# Fitting a nanobody to a Clan AA aspartic protease

The target, a Clan AA aspartic protease from Nitrososphaerota, poses a mixed chemical problem. The strands and loops of this site set greasy side chains beside charged ones and exposed backbone groups. A binder has to cover the nonpolar surface while finding partners for the polar groups it takes out of water.

The target sequence, which may be one domain of the protein: MISEALTIQYKNNLPLVSMGIIDAGSNKKIVVDAHLDFASSKTIIPTYIANDMNLSFAGSDETVTGAGIIHIPYYEVSIEVFGELYESVHVGCLDLPERTPAKALLGRDILDNYRICLDGKRKEIKVLR

The starting binder, a nanobody (VHH) of 122 residues: QVQLVESGGGMVQPGGSLRLSCAASGFTISKSMMSWVRRAPGKGPEWVSTISWGDGETYYADSVKGRFTISRDNAKNTLYLQMNSLKPEDTALYYCARYDRPNIWDLDNAHWGQGTQVTVSS

This is the structural model for those sequences.
Amino acid sequence: MISEALTIQYKNNLPLVSMGIIDAGSNKKIVVDAHLDFASSKTIIPTYIANDMNLSFAGSDETVTGAGIIHIPYYEVSIEVFGELYESVHVGCLDLPERTPAKALLGRDILDNYRICLDGKRKEIKVLR
Amino acid sequence: QVQLVESGGGMVQPGGSLRLSCAASGFTISKSMMSWVRRAPGKGPEWVSTISWGDGETYYADSVKGRFTISRDNAKNTLYLQMNSLKPEDTALYYCARYDRPNIWDLDNAHWGQGTQVTVSS
């Protein structure tokens, strides 16, 4: 059992994390940067990943985001983040504005498994399980 | 038959360097999340570093960050740990570990090799 925190450095002065998006059927993995989005109940990926990986459609539903409540499609994936694999995750598919630093959002569906500290002075993310 | 064989340990003075190797057989190292774990005398296991499957994203314990580098050679099916600026507190038996299901937070579900001893003393 790991007894220490994971310390992740900010990327471009932003608290971004690397997130692996995995199609369980093919075991194909695409790694993207993600914003930590405590305002979203669901993890969000950009449309090109769903298309390129031919992900399994899991329905449509409303999603709470920082921009409000919107209706989007969902796909079933596995997510690897913070050194841990999450299987059978239903992720929303939504394209963020073209010039955002990262195109994915890591939501509370995953973030609630950790204690997370953002240290803006040290430019570090501390993650404890 | 899955095997993990660590090598490259030894005695070194503080500030010195060592490179550990882990020869893997019976599975493809690039398709597994792999870690180095160490056990100091009288202590439980301590996670040191991880390299993820496929993409090769790396993670480090704060105690070794900036001094140790994890890497792999997929052609040789071998995992490495380059250890620089070694300190007496790095003295431990170092193990190569394989995860069937990626989870660095749960060392009990990792499969371990036999280990290689690193001793840092003046």

All structures and binding effects here come from computation rather than measurement. Residues are numbered sequentially along each chain, not by an antibody scheme. Every replacement is made in the binder, and each variant is compared with its parent, the best design up to that point.

## 1. W105->Q

Q: True or false: W105->Q would boost the binder's predicted affinity for the target.

A: False; predicted affinity falls sharply, and the parent stays. In CDR3, W105 lies against the target's L6, E84, Y114, V127, L128 and R129 and hydrogen bonds to the backbone of its F82. With glutamine, the complex cannot be modelled reliably. Glutamine can still donate a hydrogen bond, so the likely loss is the broad aromatic surface.

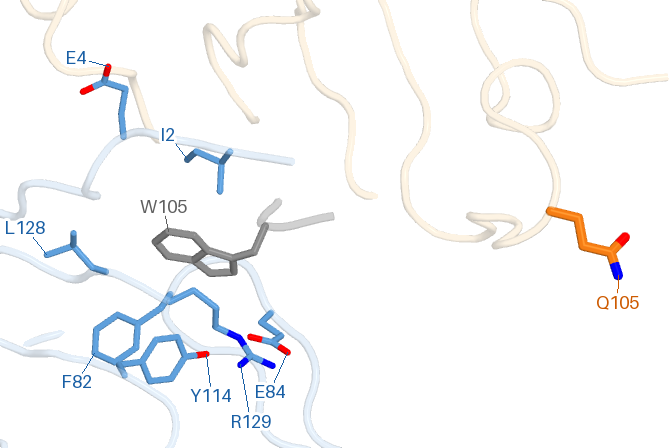
W105->Q overlaid on the parent's pose, with the old side chain gray, the new one orange and target residues, including F82, Y114 and L128, blue. Each close-up shows one of several predicted models, with close polar atoms joined by dashes; a bond that most other predictions lack is treated as absent in the text.

## 2. R101->Q

Q: Does R101->Q strengthen the binder's modelled hold on the target?

A: No, predicted binding gets much weaker, so arginine is kept. This CDR3 residue forms a salt bridge with target E87 and a hydrogen bond to the backbone of target L85. The variant finds no convincing placement, plausibly because the shorter, neutral glutamine cannot supply the charge pairing.

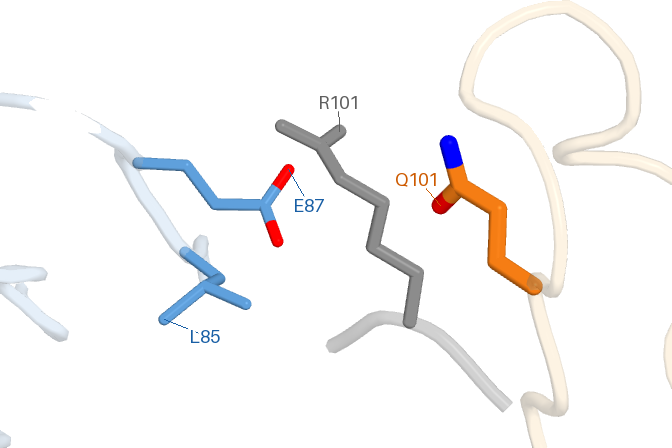
R101->Q superimposed on the parent's pose, beside target L85 and E87.

## 3. L107->F

Q: Should I worry that L107->F might wreck binding?

A: No, it seems to leave predicted binding alone, and the parent is retained. L107 in CDR3 makes no consistent contact in the parent, whereas phenylalanine rests against target I2. An added nonpolar contact does not necessarily make a better design.

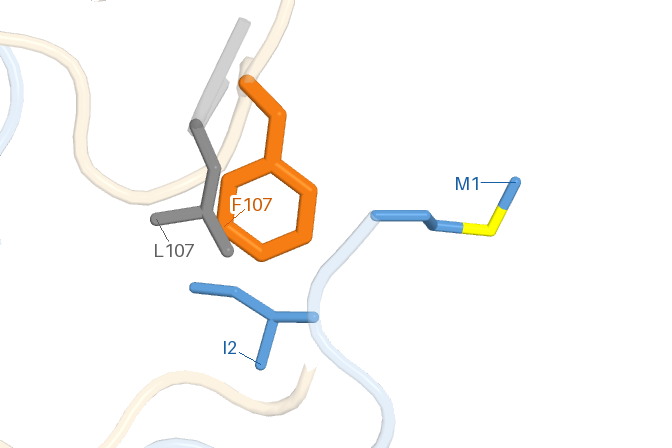
L107->F with target M1 and I2.

## 4. I104->S

Q: Where does the I104->S variant land relative to the parent?

A: Far below it in predicted binding, so it is dropped. I104 in CDR3 sits against target G83, and their backbones share a hydrogen bond. Serine has the same backbone groups, yet its binding geometry is uncertain. A bulky nonpolar side chain may be needed to cover the glycine and shelter that bond from water.

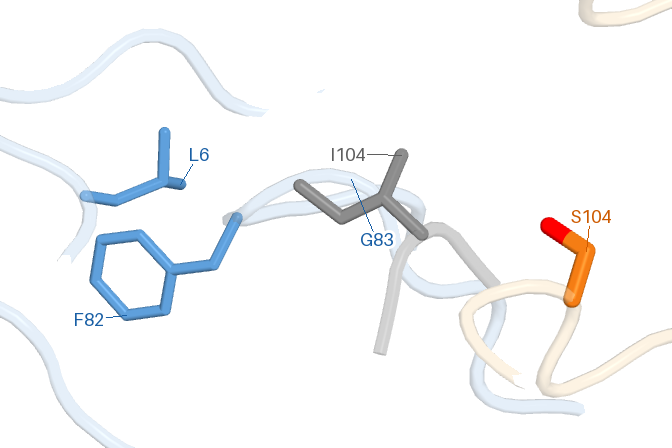
I104->S overlaid on the parent's pose, near target L6, F82 and G83.

## 5. P102->L

Q: Would P102->L disrupt binding to the target?

A: Yes, binding is predicted to suffer badly, and proline stays. P102 in CDR3 touches target L85 and forms a main-chain hydrogen bond with it. Leucine is also nonpolar but yields no dependable complex, which suggests that proline's compact, rigid ring helps shape the loop.

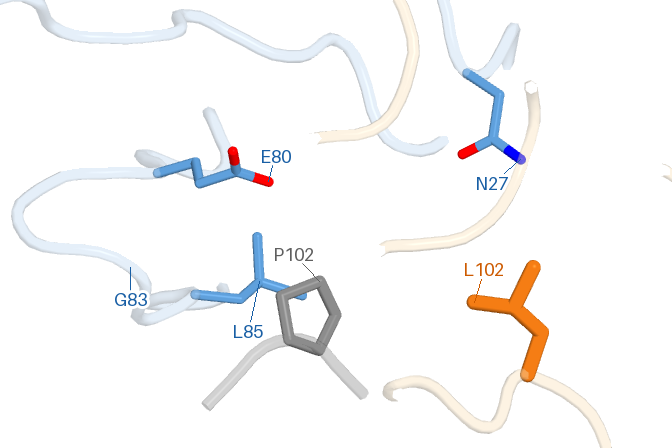
P102->L placed on the parent's pose, with target N27, E80, G83 and L85.

## 6. W53->E

Q: True or false: W53->E would raise predicted affinity.

A: False; computed affinity drops steeply, and the parent stands. W53 in CDR2 leans on the target's I22 and K29, bonds to that lysine through backbone, and hydrogen bonds to target E80. The variant has no trustworthy bound arrangement. Glutamate could in principle pair with K29, but it gives up the ring's packing and may be repelled by E80.

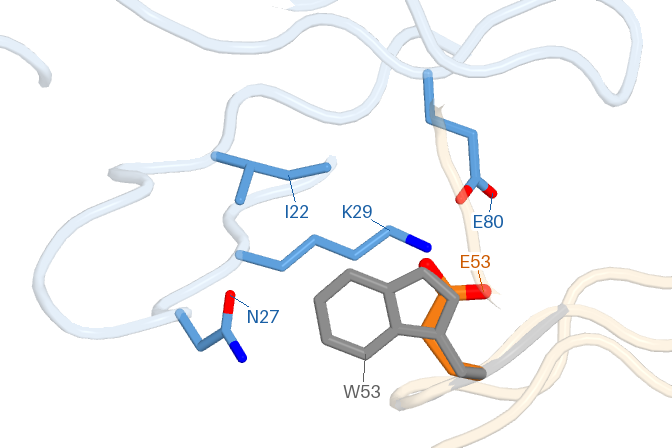
W53->E overlaid on the parent's pose, among target I22, N27, K29 and E80.

## 7. N103->S

Q: Does N103->S tighten the binder's predicted grip?

A: No, modelled binding is far weaker, so asparagine remains. N103 in CDR3 contacts target E84 and shares a backbone hydrogen bond with target G83. Serine keeps the E84 contact and adds a hydrogen bond there, but loses the one to G83. The loop may shift, although this exchange alone does not explain so large a drop.

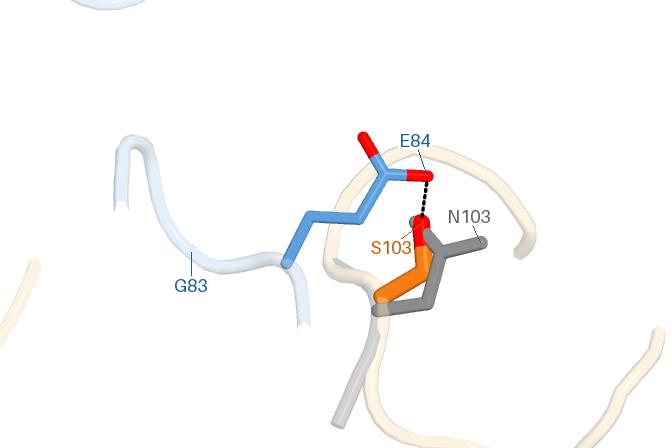
N103->S beside target G83 and E84.

## 8. R101->W

Q: Is there reason to fear that R101->W might ruin binding?

A: Yes, binding is predicted to worsen greatly, and the parent is unchanged. Arginine's links to target E87 and the L85 backbone give way to a complex too uncertain to interpret. Both glutamine and the much larger tryptophan fare poorly here, which points to a need for arginine's charge or flexible reach.

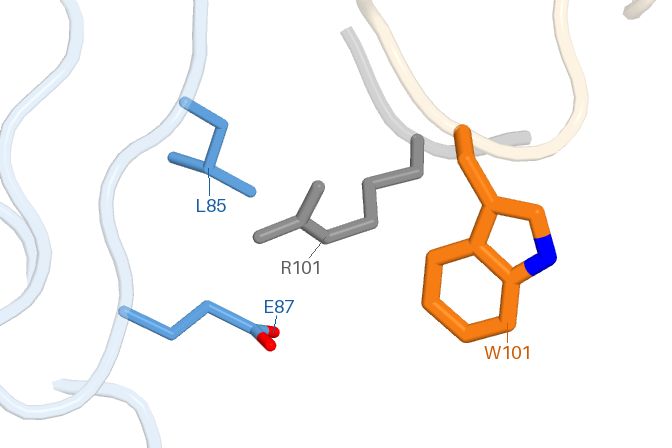
R101->W with target L85 and E87.

## 9. W105->D

Q: Where does W105->D stand against the parent?

A: Far below it in the predictions, so tryptophan is kept. No reliable complex emerges with aspartate, which is probably too small and polar to span the target surface around L6, Y114 and L128. It could also put negative charge near target E84, but neutral glutamine does badly too, so the missing ring is the simpler explanation.

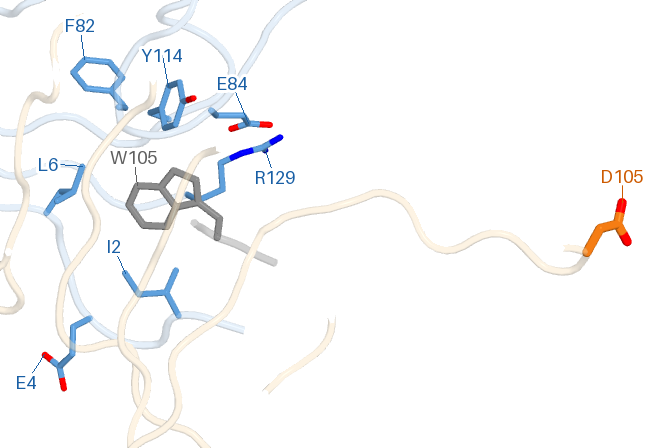
W105->D superimposed on the parent's pose, with target residues including L6, E84 and Y114.

## 10. E57->D

Q: Would E57->D disturb binding to the target?

A: No, predicted binding looks about the same, and glutamate stays. Either acid at this CDR2 position only grazes the target's S18 and V31. In this parent, shortening the side chain apparently has little to disturb.

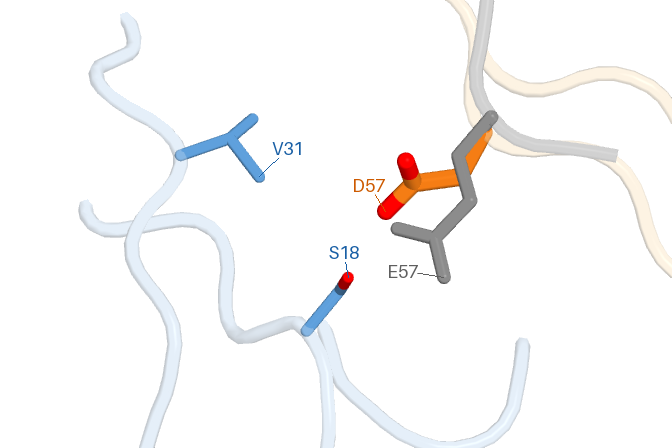
E57->D near target S18 and V31.

## 11. D55->E

Q: True or false: D55->E would increase predicted affinity.

A: True, predicted affinity goes up, and this variant becomes the parent. D55 in CDR2 forms a salt bridge with target K29 and touches target V31, while E55 keeps only the V31 contact. The binder's E57 now takes over the salt bridge and also settles against V31, though it comes near the like-charged target E80. The benefit may therefore come through a neighbour of the replaced residue.

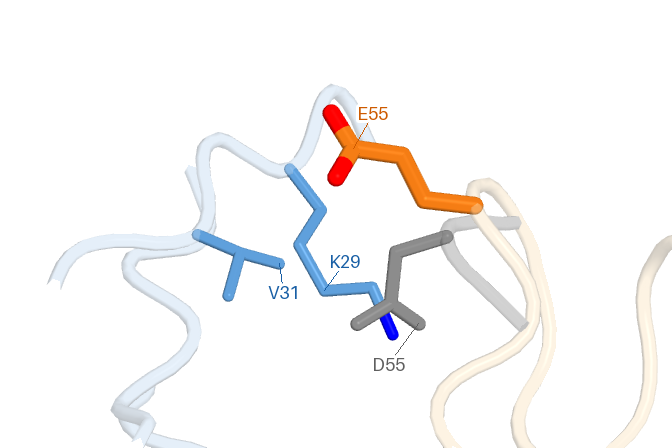
D55->E with target K29 and V31.

## 12. L107->N

Q: Does L107->N strengthen modelled binding?

A: No, it is predicted to weaken binding severely, so leucine remains. In the current parent, L107 contacts target M1; with asparagine, the binder cannot be placed with confidence. Since phenylalanine is tolerated in the starting design, nonpolar character seems to matter more here than exact shape.

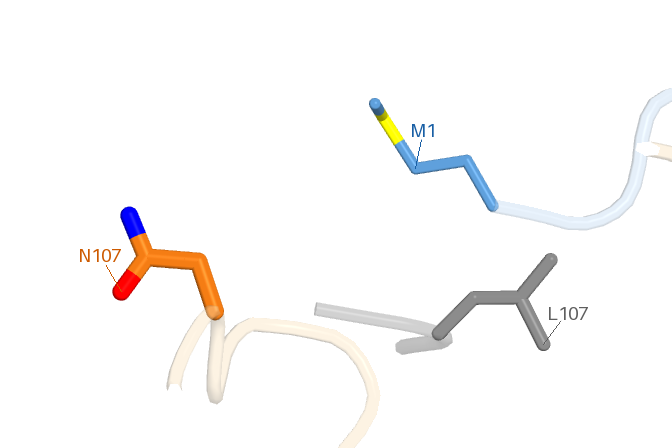
L107->N overlaid on the parent's pose, next to target M1.

## 13. N103->Y

Q: Should I be concerned that N103->Y might spoil binding?

A: Yes, binding is expected to be much worse, and the parent holds. N103 now only rests against target E84, yet tyrosine leaves the binding mode unresolved. This parent does well without the bond from N103 to target G83, so that bond is unlikely to be the whole story. The poor results with both serine and tyrosine suggest that asparagine's size and backbone preferences suit the loop.

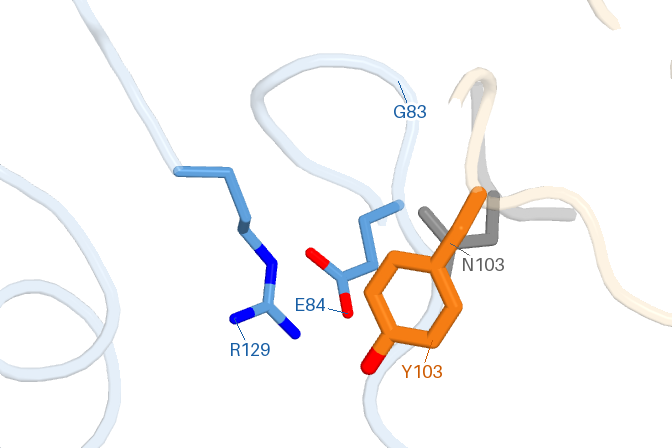
N103->Y placed on the parent's pose, near target G83, E84 and R129.

## 14. I104->L

Q: Where does the I104->L variant fall relative to the parent?

A: Above it in predicted binding, making it the new parent, with E55 carried along. Leucine preserves the packing and backbone hydrogen bond with target G83 and also reaches target L6. The binder's Y59 gains a hydrogen bond to the G83 backbone and its W105 gains a main-chain bond with target I2, while its M33 loses touch with target E80. Unlike serine, leucine keeps the nonpolar bulk, and branching farther from the backbone may let the interface settle more closely.

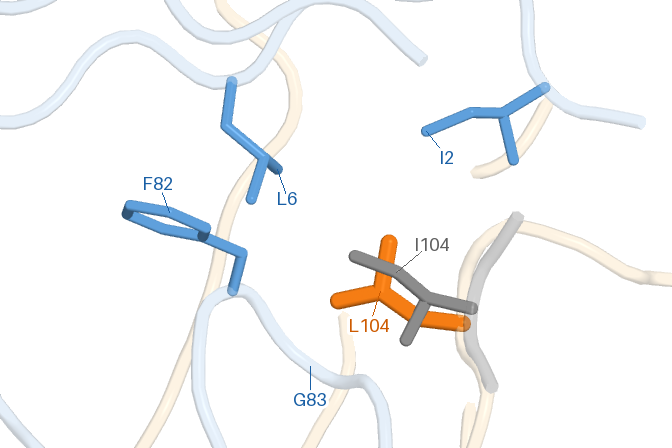
I104->L among target I2, L6, F82 and G83.

## 15. E55->P

Q: Would E55->P disrupt binding to the target?

A: No, it enhances predicted binding and is carried forward with L104. E55 touches only target V31, whereas proline lies against both V31 and K29. With the binder's E57 supplying the salt bridge, position 55 apparently needs no charge. Proline may also steady CDR2 by restricting its backbone.

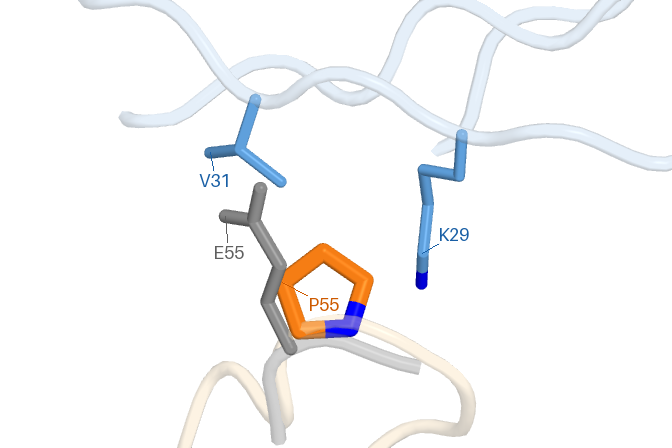
E55->P beside target K29 and V31.

## What this target wants from a binder

The best design carries D55->P/I104->L relative to the start, reaching proline by way of glutamate. Its predicted binding is far better than the starting design's, and its interface is modelled with confidence.

Its sequence: QVQLVESGGGMVQPGGSLRLSCAASGFTISKSMMSWVRRAPGKGPEWVSTISWGPGETYYADSVKGRFTISRDNAKNTLYLQMNSLKPEDTALYYCARYDRPNLWDLDNAHWGQGTQVTVSS

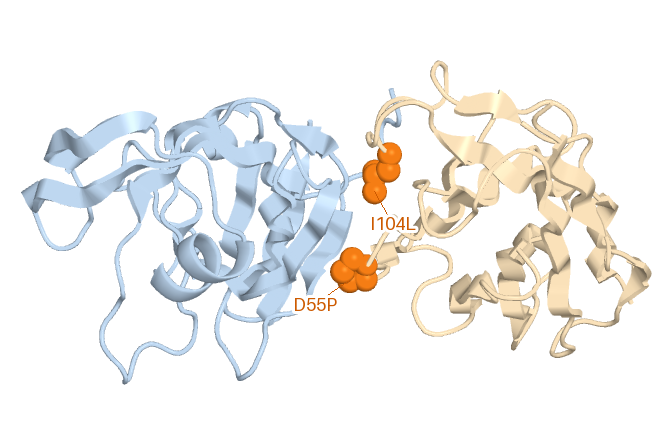
The whole final complex, with the target pale blue, the binder pale orange and the side chains changed by D55->P/I104->L as orange spheres.

The predictions favor a CDR3 that follows the target from G83 to E87. That means arginine at binder position 101 to pair with E87, proline at 102 against L85, and asparagine at 103 beside E84. Position 104 favors nonpolar bulk over target G83, with leucine ahead of isoleucine, although leucine's contact with target L6 does not persist in the final model. Tryptophan at 105 spans residues from both ends of the target chain, and 107 does best with a hydrophobic side chain near target M1 and I2.

In CDR2, the predictions favor surrounding target K29 with tryptophan at 53, proline at 55 and glutamate at 57. The binder's S52, Y59 and framework residues W47, D62 and K65 also make contacts, but no variant tests them.

The replacements to avoid, on these predictions, are polar ones at W53, W105, 104 or 107, neutral ones at R101, and those likely to reshape the loop at P102 or N103.